The target is the AP complex subunit sigma, from Eukaryota.

Target sequence: MGIKFLLLVSRQGKIRLTKWFTSDWGIKEKTKIVRDVSQMVLARKAKMCNVLEFKDFKVVYRRYASLFFVVGTDVNENELLTLEVIHRYVEILDKWFMNVCELDIIFNFQQAYTIIGKLIAYNRMFQF

Starting minibinder: RDFTEEELQEIAEYIYSVIKETGELPDQIEFDPDGTAYIPIGDNIYIFYIDSNGELRLEIVPNN

Folding the sequences together gives this model.
């Protein structure tokens, strides 16, 4: 699985959780990526497709409740597989939090951190 | 490397005590792949990291 980062962004544009899976980018680049990606995701209309293409990566996202679940991947990654990872992540969080909100992420960041790591490891095990 | 469950528990307990003491919530929570977490609360950023000996450490810097 070629996942590079996870962002959880409120509908108002507040970044609540960022997890980097790659060391490819320095601090200035990470800041720009977070800003540009969140701005573009928030500007998308509901009927637009849930995939954005950037120069160095692809973004796949889903809105659930008060949050956008945003994943950056390798440009060559299958976006349908990425959407399935997001769907599973949201399903698990929904079972824990029931209409997950910003505060649930902050107060339970252990679960938010652990679950995505386990999902990525599980999917790598079954990709071949 | 990812934080262990024990390391995450230590981070969470510390951060919950900070929230309780200050009345402030984290603005955002950021994790790097090398076992570093950045948690800005009020005037401070709480940086948890794994040192060269594999031990969980805390550094507190101003939140500019």
């Amino acid at each position: 699985m070629g996942i590079k980062f996870l962002l959880l962004v409120s509908r108002q544009g507040k970044i609540r959780l960022t997890k980097w899976f790659t060391s490819d980018w320095g601090i200035k680049e990470k800041t720009k990526i977070v800003r540009d990606v969140s701005q573009m995701v928030l500007a998308r209309k509901a009927k637009m497709c849930n995939v954005l293409e950037f120069k160095d990566f692809k973004v796949v996202y889903r809105r659930y409740a008060s949050l956008f679940f945003v994943v950056g991947t390798d440009v060559n990654e299958n976006e349908l597989l990425t959407l399935e990872v997001i769907h599973r992540y949201v399903e698990i969080l929904d079972k824990w939090f029931m209409n997950v909100c910003e505060l649930d992420i902050i107060f339970n960041f252990q679960q938010a951190y652990t679950i995505i790591g386990k999902l990525i490891a599980y999917n790598r095990m079954f990709q071949f | 490397r990812d934080f262990t469950e024990e390391e995450l528990q230590e981070i969470a307990e510390y951060i919950y005590s900070v929230i309780k003491e200050t009345g402030e919530l984290p603005d955002q929570i950021e994790f790097d792949p090398d076992g570093t977490a950045y948690i800005p609360i009020g005037d401070n950023i709480y940086i948890f990291y794994i040192d060269s000996n594999g031990e969980l450490r805390l550094e507190i810097v101003p939140n500019n």

The structures and binding outcomes described here are all predictions, with no measurements behind them.

The first variant, A12->R/Y16->R, alters the binder's first helix. A12 rests on the target's F109, while Y16 lies against the target's F107 and hydrogen-bonds to its backbone. Predicted affinity is far lower, and the starting design stays. No reliable complex emerges, so there are no contacts to explain the drop.

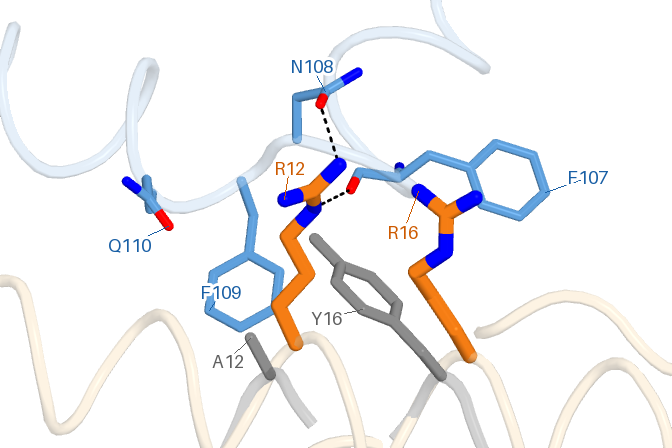
A12->R/Y16->R beside target residues F107, N108, F109 and Q110, with old side chains in gray, new ones in orange and the target's in blue. Only one of the repeated predictions is pictured each time, with dashes for its possible hydrogen bonds; a bond that most other predictions lack is treated as absent in the text.

P33->A/G35->A changes a binder loop, where P33 touches the target's W20, F21 and T22 and G35 makes no lasting contact. The pair is expected to hurt badly and is dropped. The binder's placement becomes uncertain, perhaps because the loop needs a backbone shape that glycine adopts more easily than alanine.

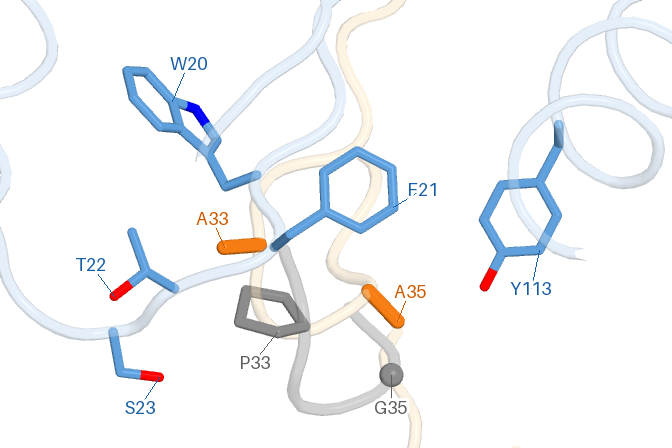
P33->A/G35->A laid onto the earlier pose, near the target's W20, F21, T22 and S23.

In D2->E/A12->R/I19->E, the old D2 forms a salt bridge with the target's K19 and both touches and hydrogen-bonds to its Y113. A12 meets the target's F109, and I19 has no steady partner. Predicted affinity is far higher, making this the best design so far, and all three swaps carry forward. E2 keeps the salt bridge and packing but loses the hydrogen bond. R12 lies along the target's F109 and Q110, hydrogen-bonding to Q110 and the F107 backbone, and the binder's L8 now reaches Q110 too. E19 makes no steady contact, though it may favor the helix or balance charge. No single swap can take the credit.

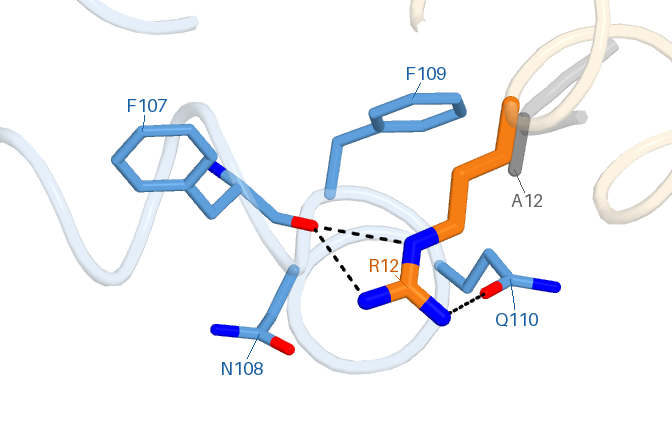
A12->R with the target's F107, N108, F109 and Q110.

I29->E/E30->Q/P33->S centers on the binder's first strand. I29 pairs its backbone with the target's R16 and T18 and touches its F109, E30 contacts the target's T18 and W20, and P33 sits on its W20 to T22. The variant is far inferior by the score and has no dependable bound structure. A plausible cause is the cost of burying glutamate's charge against a phenyl ring.

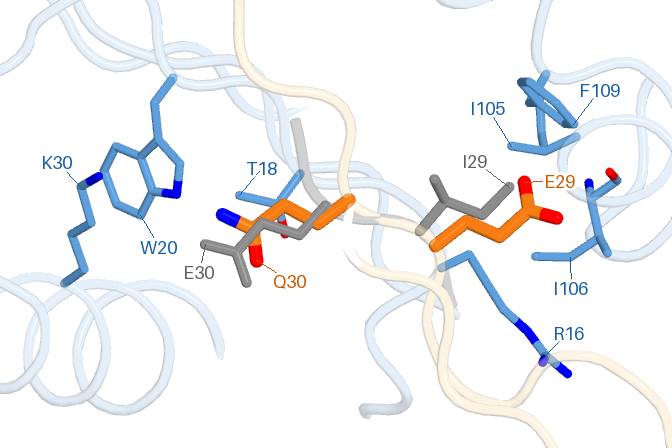
I29->E/E30->Q laid onto the earlier pose, among the target's R16, T18, W20 and F109.

E2->Q/L8->G/D27->A replaces the salt-bridge partners of the target's K19 and K14, along with the leucine resting on its Q110 and Y113. Predicted affinity falls sharply, and no clear binding mode remains. Glycine probably removes packing and loosens the helix, though the lost charges may also matter.

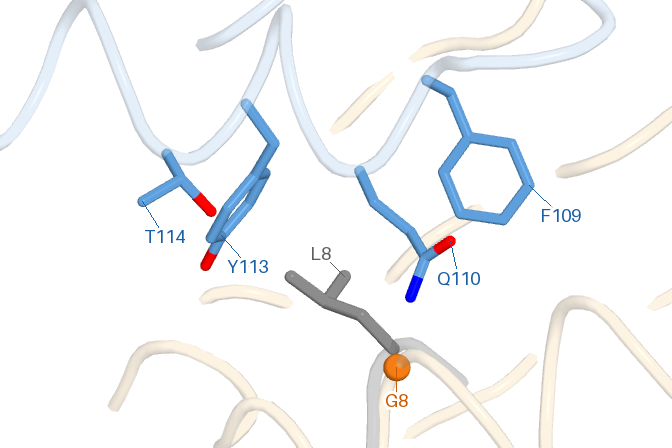
L8->G superimposed on the earlier pose, by the target's Q110, Y113 and T114.

Next comes L8->V/R12->K/F31->I. L8 and R12 both meet the target's Q110, while F31 nestles among its L17, K19, F109 and Y113 and pairs with the backbone of its T18 and W20. These swaps are expected to hurt greatly. The complex cannot be modelled with confidence, and one inference is that isoleucine cannot fill the space of a broad, flat ring.

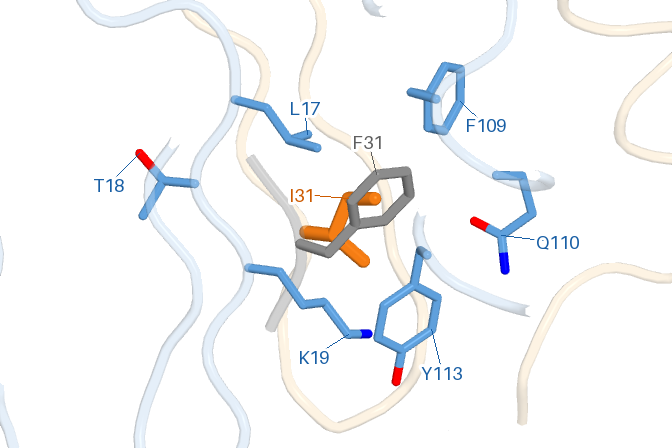
F31->I amid the target's L17, K19, F109 and Y113.

D27->H/F31->Y changes that same ring together with D27, which bridges to the target's K14 and makes a backbone hydrogen bond with its R16. By the score the pair is far inferior, and its position on the target is unresolved. Tyrosine's hydroxyl may fit poorly in a largely nonpolar site, or the missing salt bridge may be responsible.

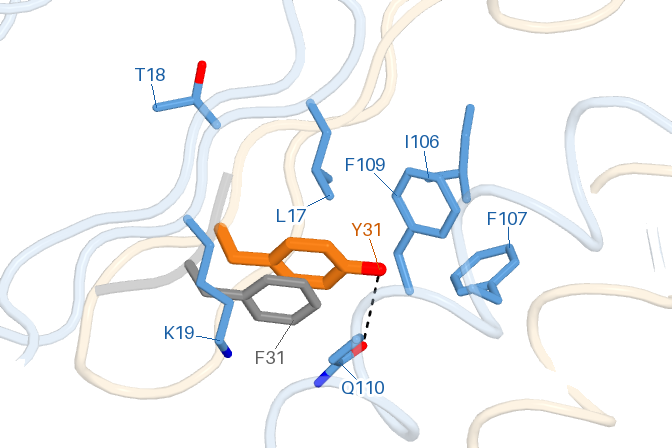
F31->Y with the target's L17, K19, I106 and F109.

In Q28->E/E30->T, the outgoing Q28 leans on the target's R16, and E30 touches its T18 and W20, hydrogen-bonding to the latter. Predicted affinity is about unchanged, and the swaps are not kept. E28 contacts the target's I15 and R16, T30 retains only T18, and the binder's I29 gains the target's I106. The side-chain bond to W20 seems dispensable, unless the new contacts offset its loss.

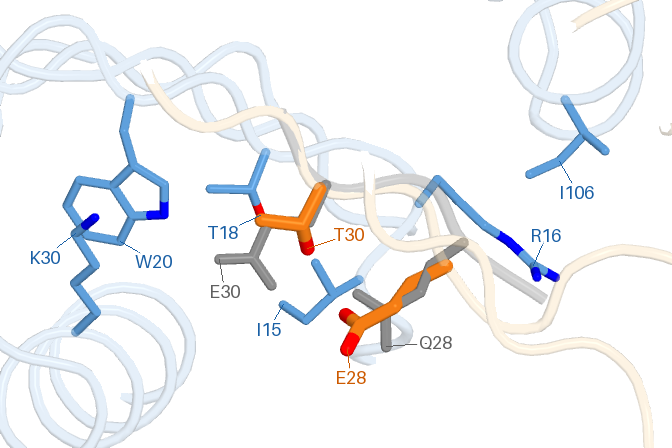
Q28->E/E30->T alongside the target's I15, R16, T18 and W20.

E2->K/L25->K/E30->Q alters the binder's contacts with the target's K19 and Y113, its F107, and its T18 and W20, respectively. The result is a much lower predicted affinity, without a trustworthy complex. K2 may repel the lysine that E2 attracted, and K25 would bring charge to a nonpolar contact.

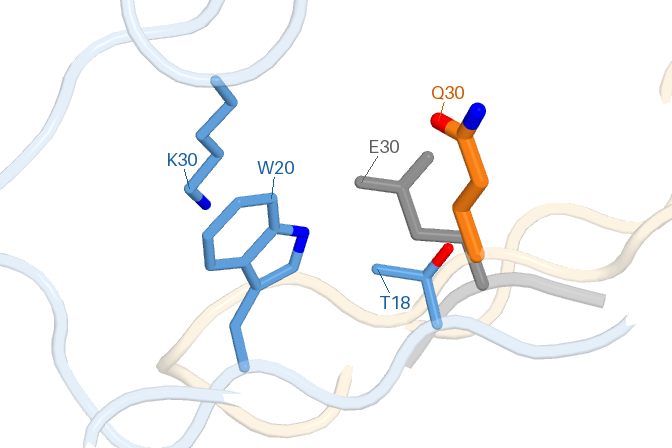
E30->Q laid onto the earlier pose, near the target's T18, W20 and K30.

R12->F/D27->Q/Q28->V replaces the arginine bonded to the target's F107 and Q110, the aspartate paired with its K14, and the glutamine on its R16. This combination is expected to hurt severely. F12 packs against the target's F109, Q110 and Y113 but forms no hydrogen bonds, Q27 keeps only the backbone bond, and V28 touches the target's I15 and R16. Although the binder's P26 and I29 gain packing, its E2 and F3 no longer rest on Y113. The new ring may displace them, adding to the cost of the lost salt bridge.

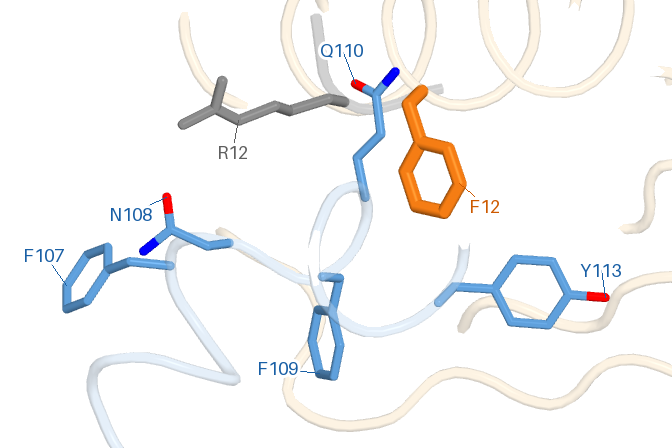
R12->F next to the target's F107, F109, Q110 and Y113.

With L8->I/E19->I/Q28->I, isoleucine replaces the leucine on the target's Q110 and Y113, a glutamate with no steady contact, and the glutamine on the target's R16. The variant is markedly inferior by the score and yields no credible pose. Branching near the backbone may suit helix position 8 poorly, or E19 may matter indirectly.

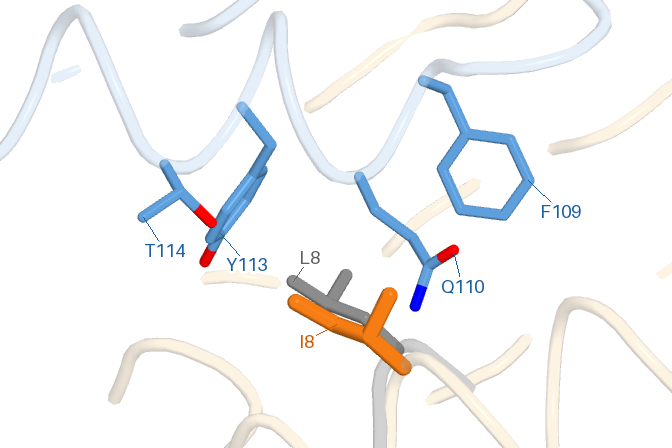
L8->I superimposed on the earlier pose, beside the target's F109, Q110 and Y113.

R12->Q/Q28->I changes the residues facing the target's F107, F109 and Q110 and its R16. Predicted affinity holds roughly level, so the best design so far stands. Q12 hydrogen-bonds to the target's backbone at F107, F109 and Q110 and touches its N108 and F109, while I28 covers its I15 and R16. A positive charge at binder position 12 appears unnecessary.

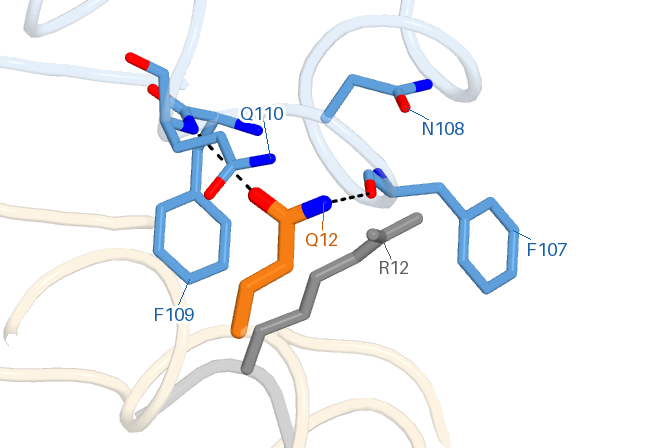
R12->Q with the target's F107, N108, F109 and Q110.

In Q9->T/Q28->F/P33->K, the old Q9 hydrogen-bonds to the target's Q110, Q28 meets its R16, and P33 lies on its W20 to T22. Predicted affinity is far lower, and the binding geometry is uncertain. Threonine may be too short to reach Q110, or either larger residue may crowd the interface.

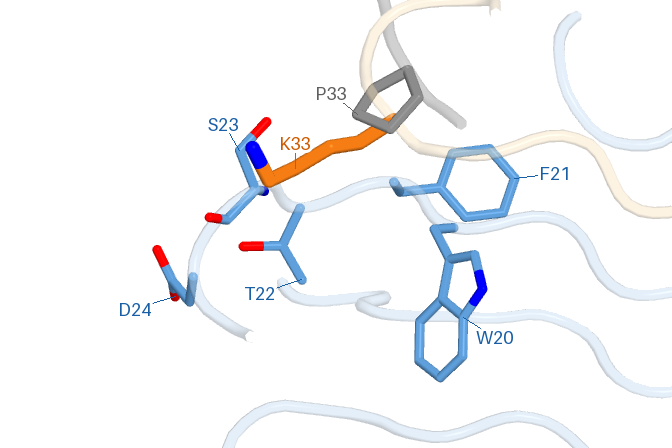
P33->K laid onto the earlier pose, by the target's W20, F21, T22 and S23.

Q9->T/I29->M/D32->Y involves the same glutamine, the strand isoleucine on the target's F109, and the aspartate paired with its K30. Together the swaps are expected to hurt a great deal. With no reliable complex the cause is unclear, though flexible methionine may support the strand less well than isoleucine.

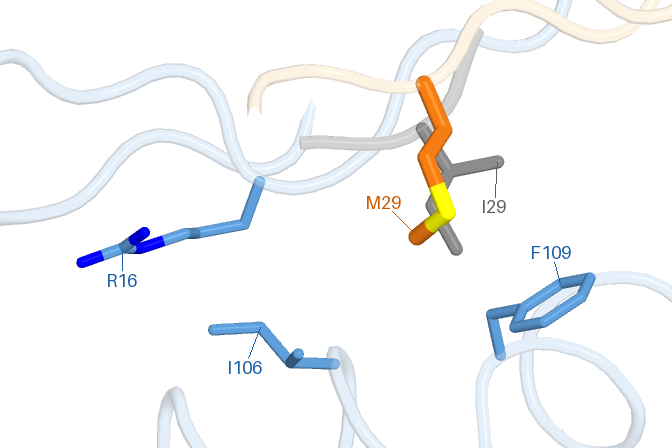
I29->M among the target's R16, I106 and F109.

F3->I/E30->S exchanges the ring on the target's Y113 and the glutamate on its T18 and W20. This variant is inferior by the score. I3 preserves both the packing and the backbone hydrogen bond with Y113, but the binder's E2 stops packing there, and S30 only grazes T18 and W20. The smaller side chains probably cover these surfaces less fully.

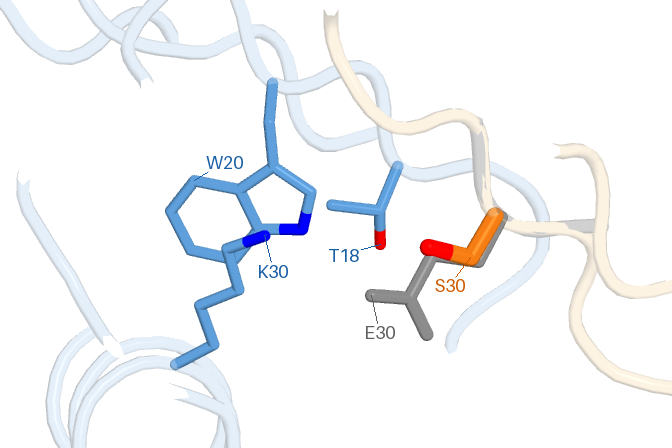
E30->S facing the target's T18, W20 and K30.

R12->A/Q28->I removes the arginine's side chain from the target's F107, F109 and Q110 and changes the glutamine on its R16. The predicted effect is about neutral, and neither swap is retained. A12 touches F109 and Q110 without hydrogen bonds, and I28 lies on the target's I15 and R16. Unless I28 compensates, the earlier large gain may owe more to E2 or E19 than to R12.

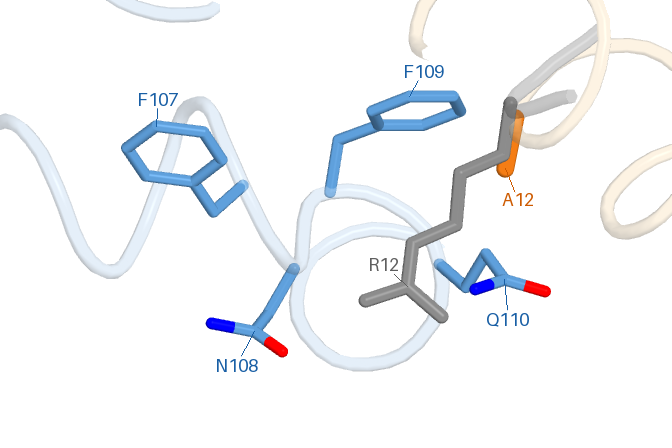
R12->A beside the target's F107, N108, F109 and Q110.

In Y16->R/P33->A, the tyrosine by now only brushes the target's F107, while the proline sits on its W20, F21 and T22. The pair is expected to help, and both swaps are kept. R16 of the binder has no steady contact. A33 still touches F21 and T22 and adds a backbone hydrogen bond with W20, plausibly because alanine has the amide hydrogen that proline lacks. The binder's D32 trades its salt bridge with the target's K30 for a backbone hydrogen bond with K19, and the binder's D34 bonds to the target's S23. Each swap appeared earlier in a much poorer variant, so the accompanying residues seem to matter.

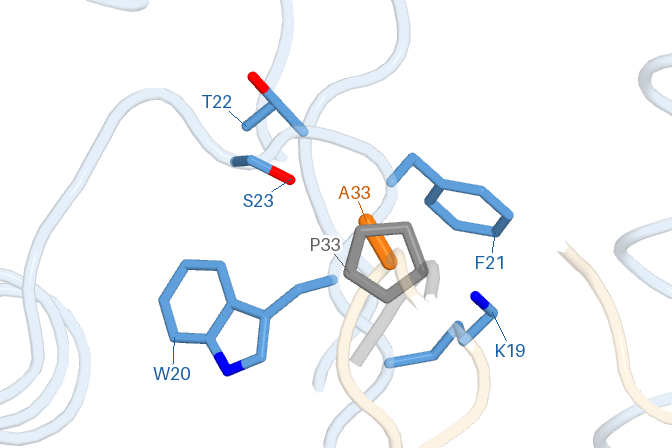
P33->A with the target's K19, W20, F21, T22 and S23.

The best design overall carries D2->E/A12->R/Y16->R/I19->E/P33->A, with a confidently modelled interface and a far higher predicted affinity than the start.

Final sequence: REFTEEELQEIREYIRSVEKETGELPDQIEFDADGTAYIPIGDNIYIFYIDSNGELRLEIVPNN

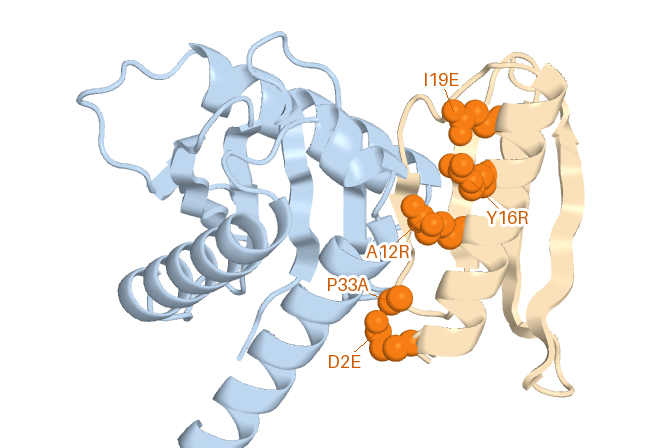
The whole final complex, with the target pale blue, the binder pale orange and side chains that differ from the start as orange spheres.

The predictions favor a binder whose residues 29 to 33 pair with the target's backbone at R16, T18 and W20, while nonpolar side chains cover its F109 and Y113. On the binder, that means I29 and F31 in the strand, L8 and I11 in the helix, F3 against the target's Y113, and L25 against its F107. Alanine suits position 33 when R16 and G35 accompany it, and acidic residues at 2, 19 and 27 are worth keeping, although none was tested alone. Position 12 accepts arginine, glutamine or alanine, and position 28 accepts glutamine, glutamate or isoleucine. Judging from combined swaps, the changes to avoid are charge at 25 or 29, lysine at 2, an aromatic ring at 12, and replacement of L8, Q9, I29, F31 or G35.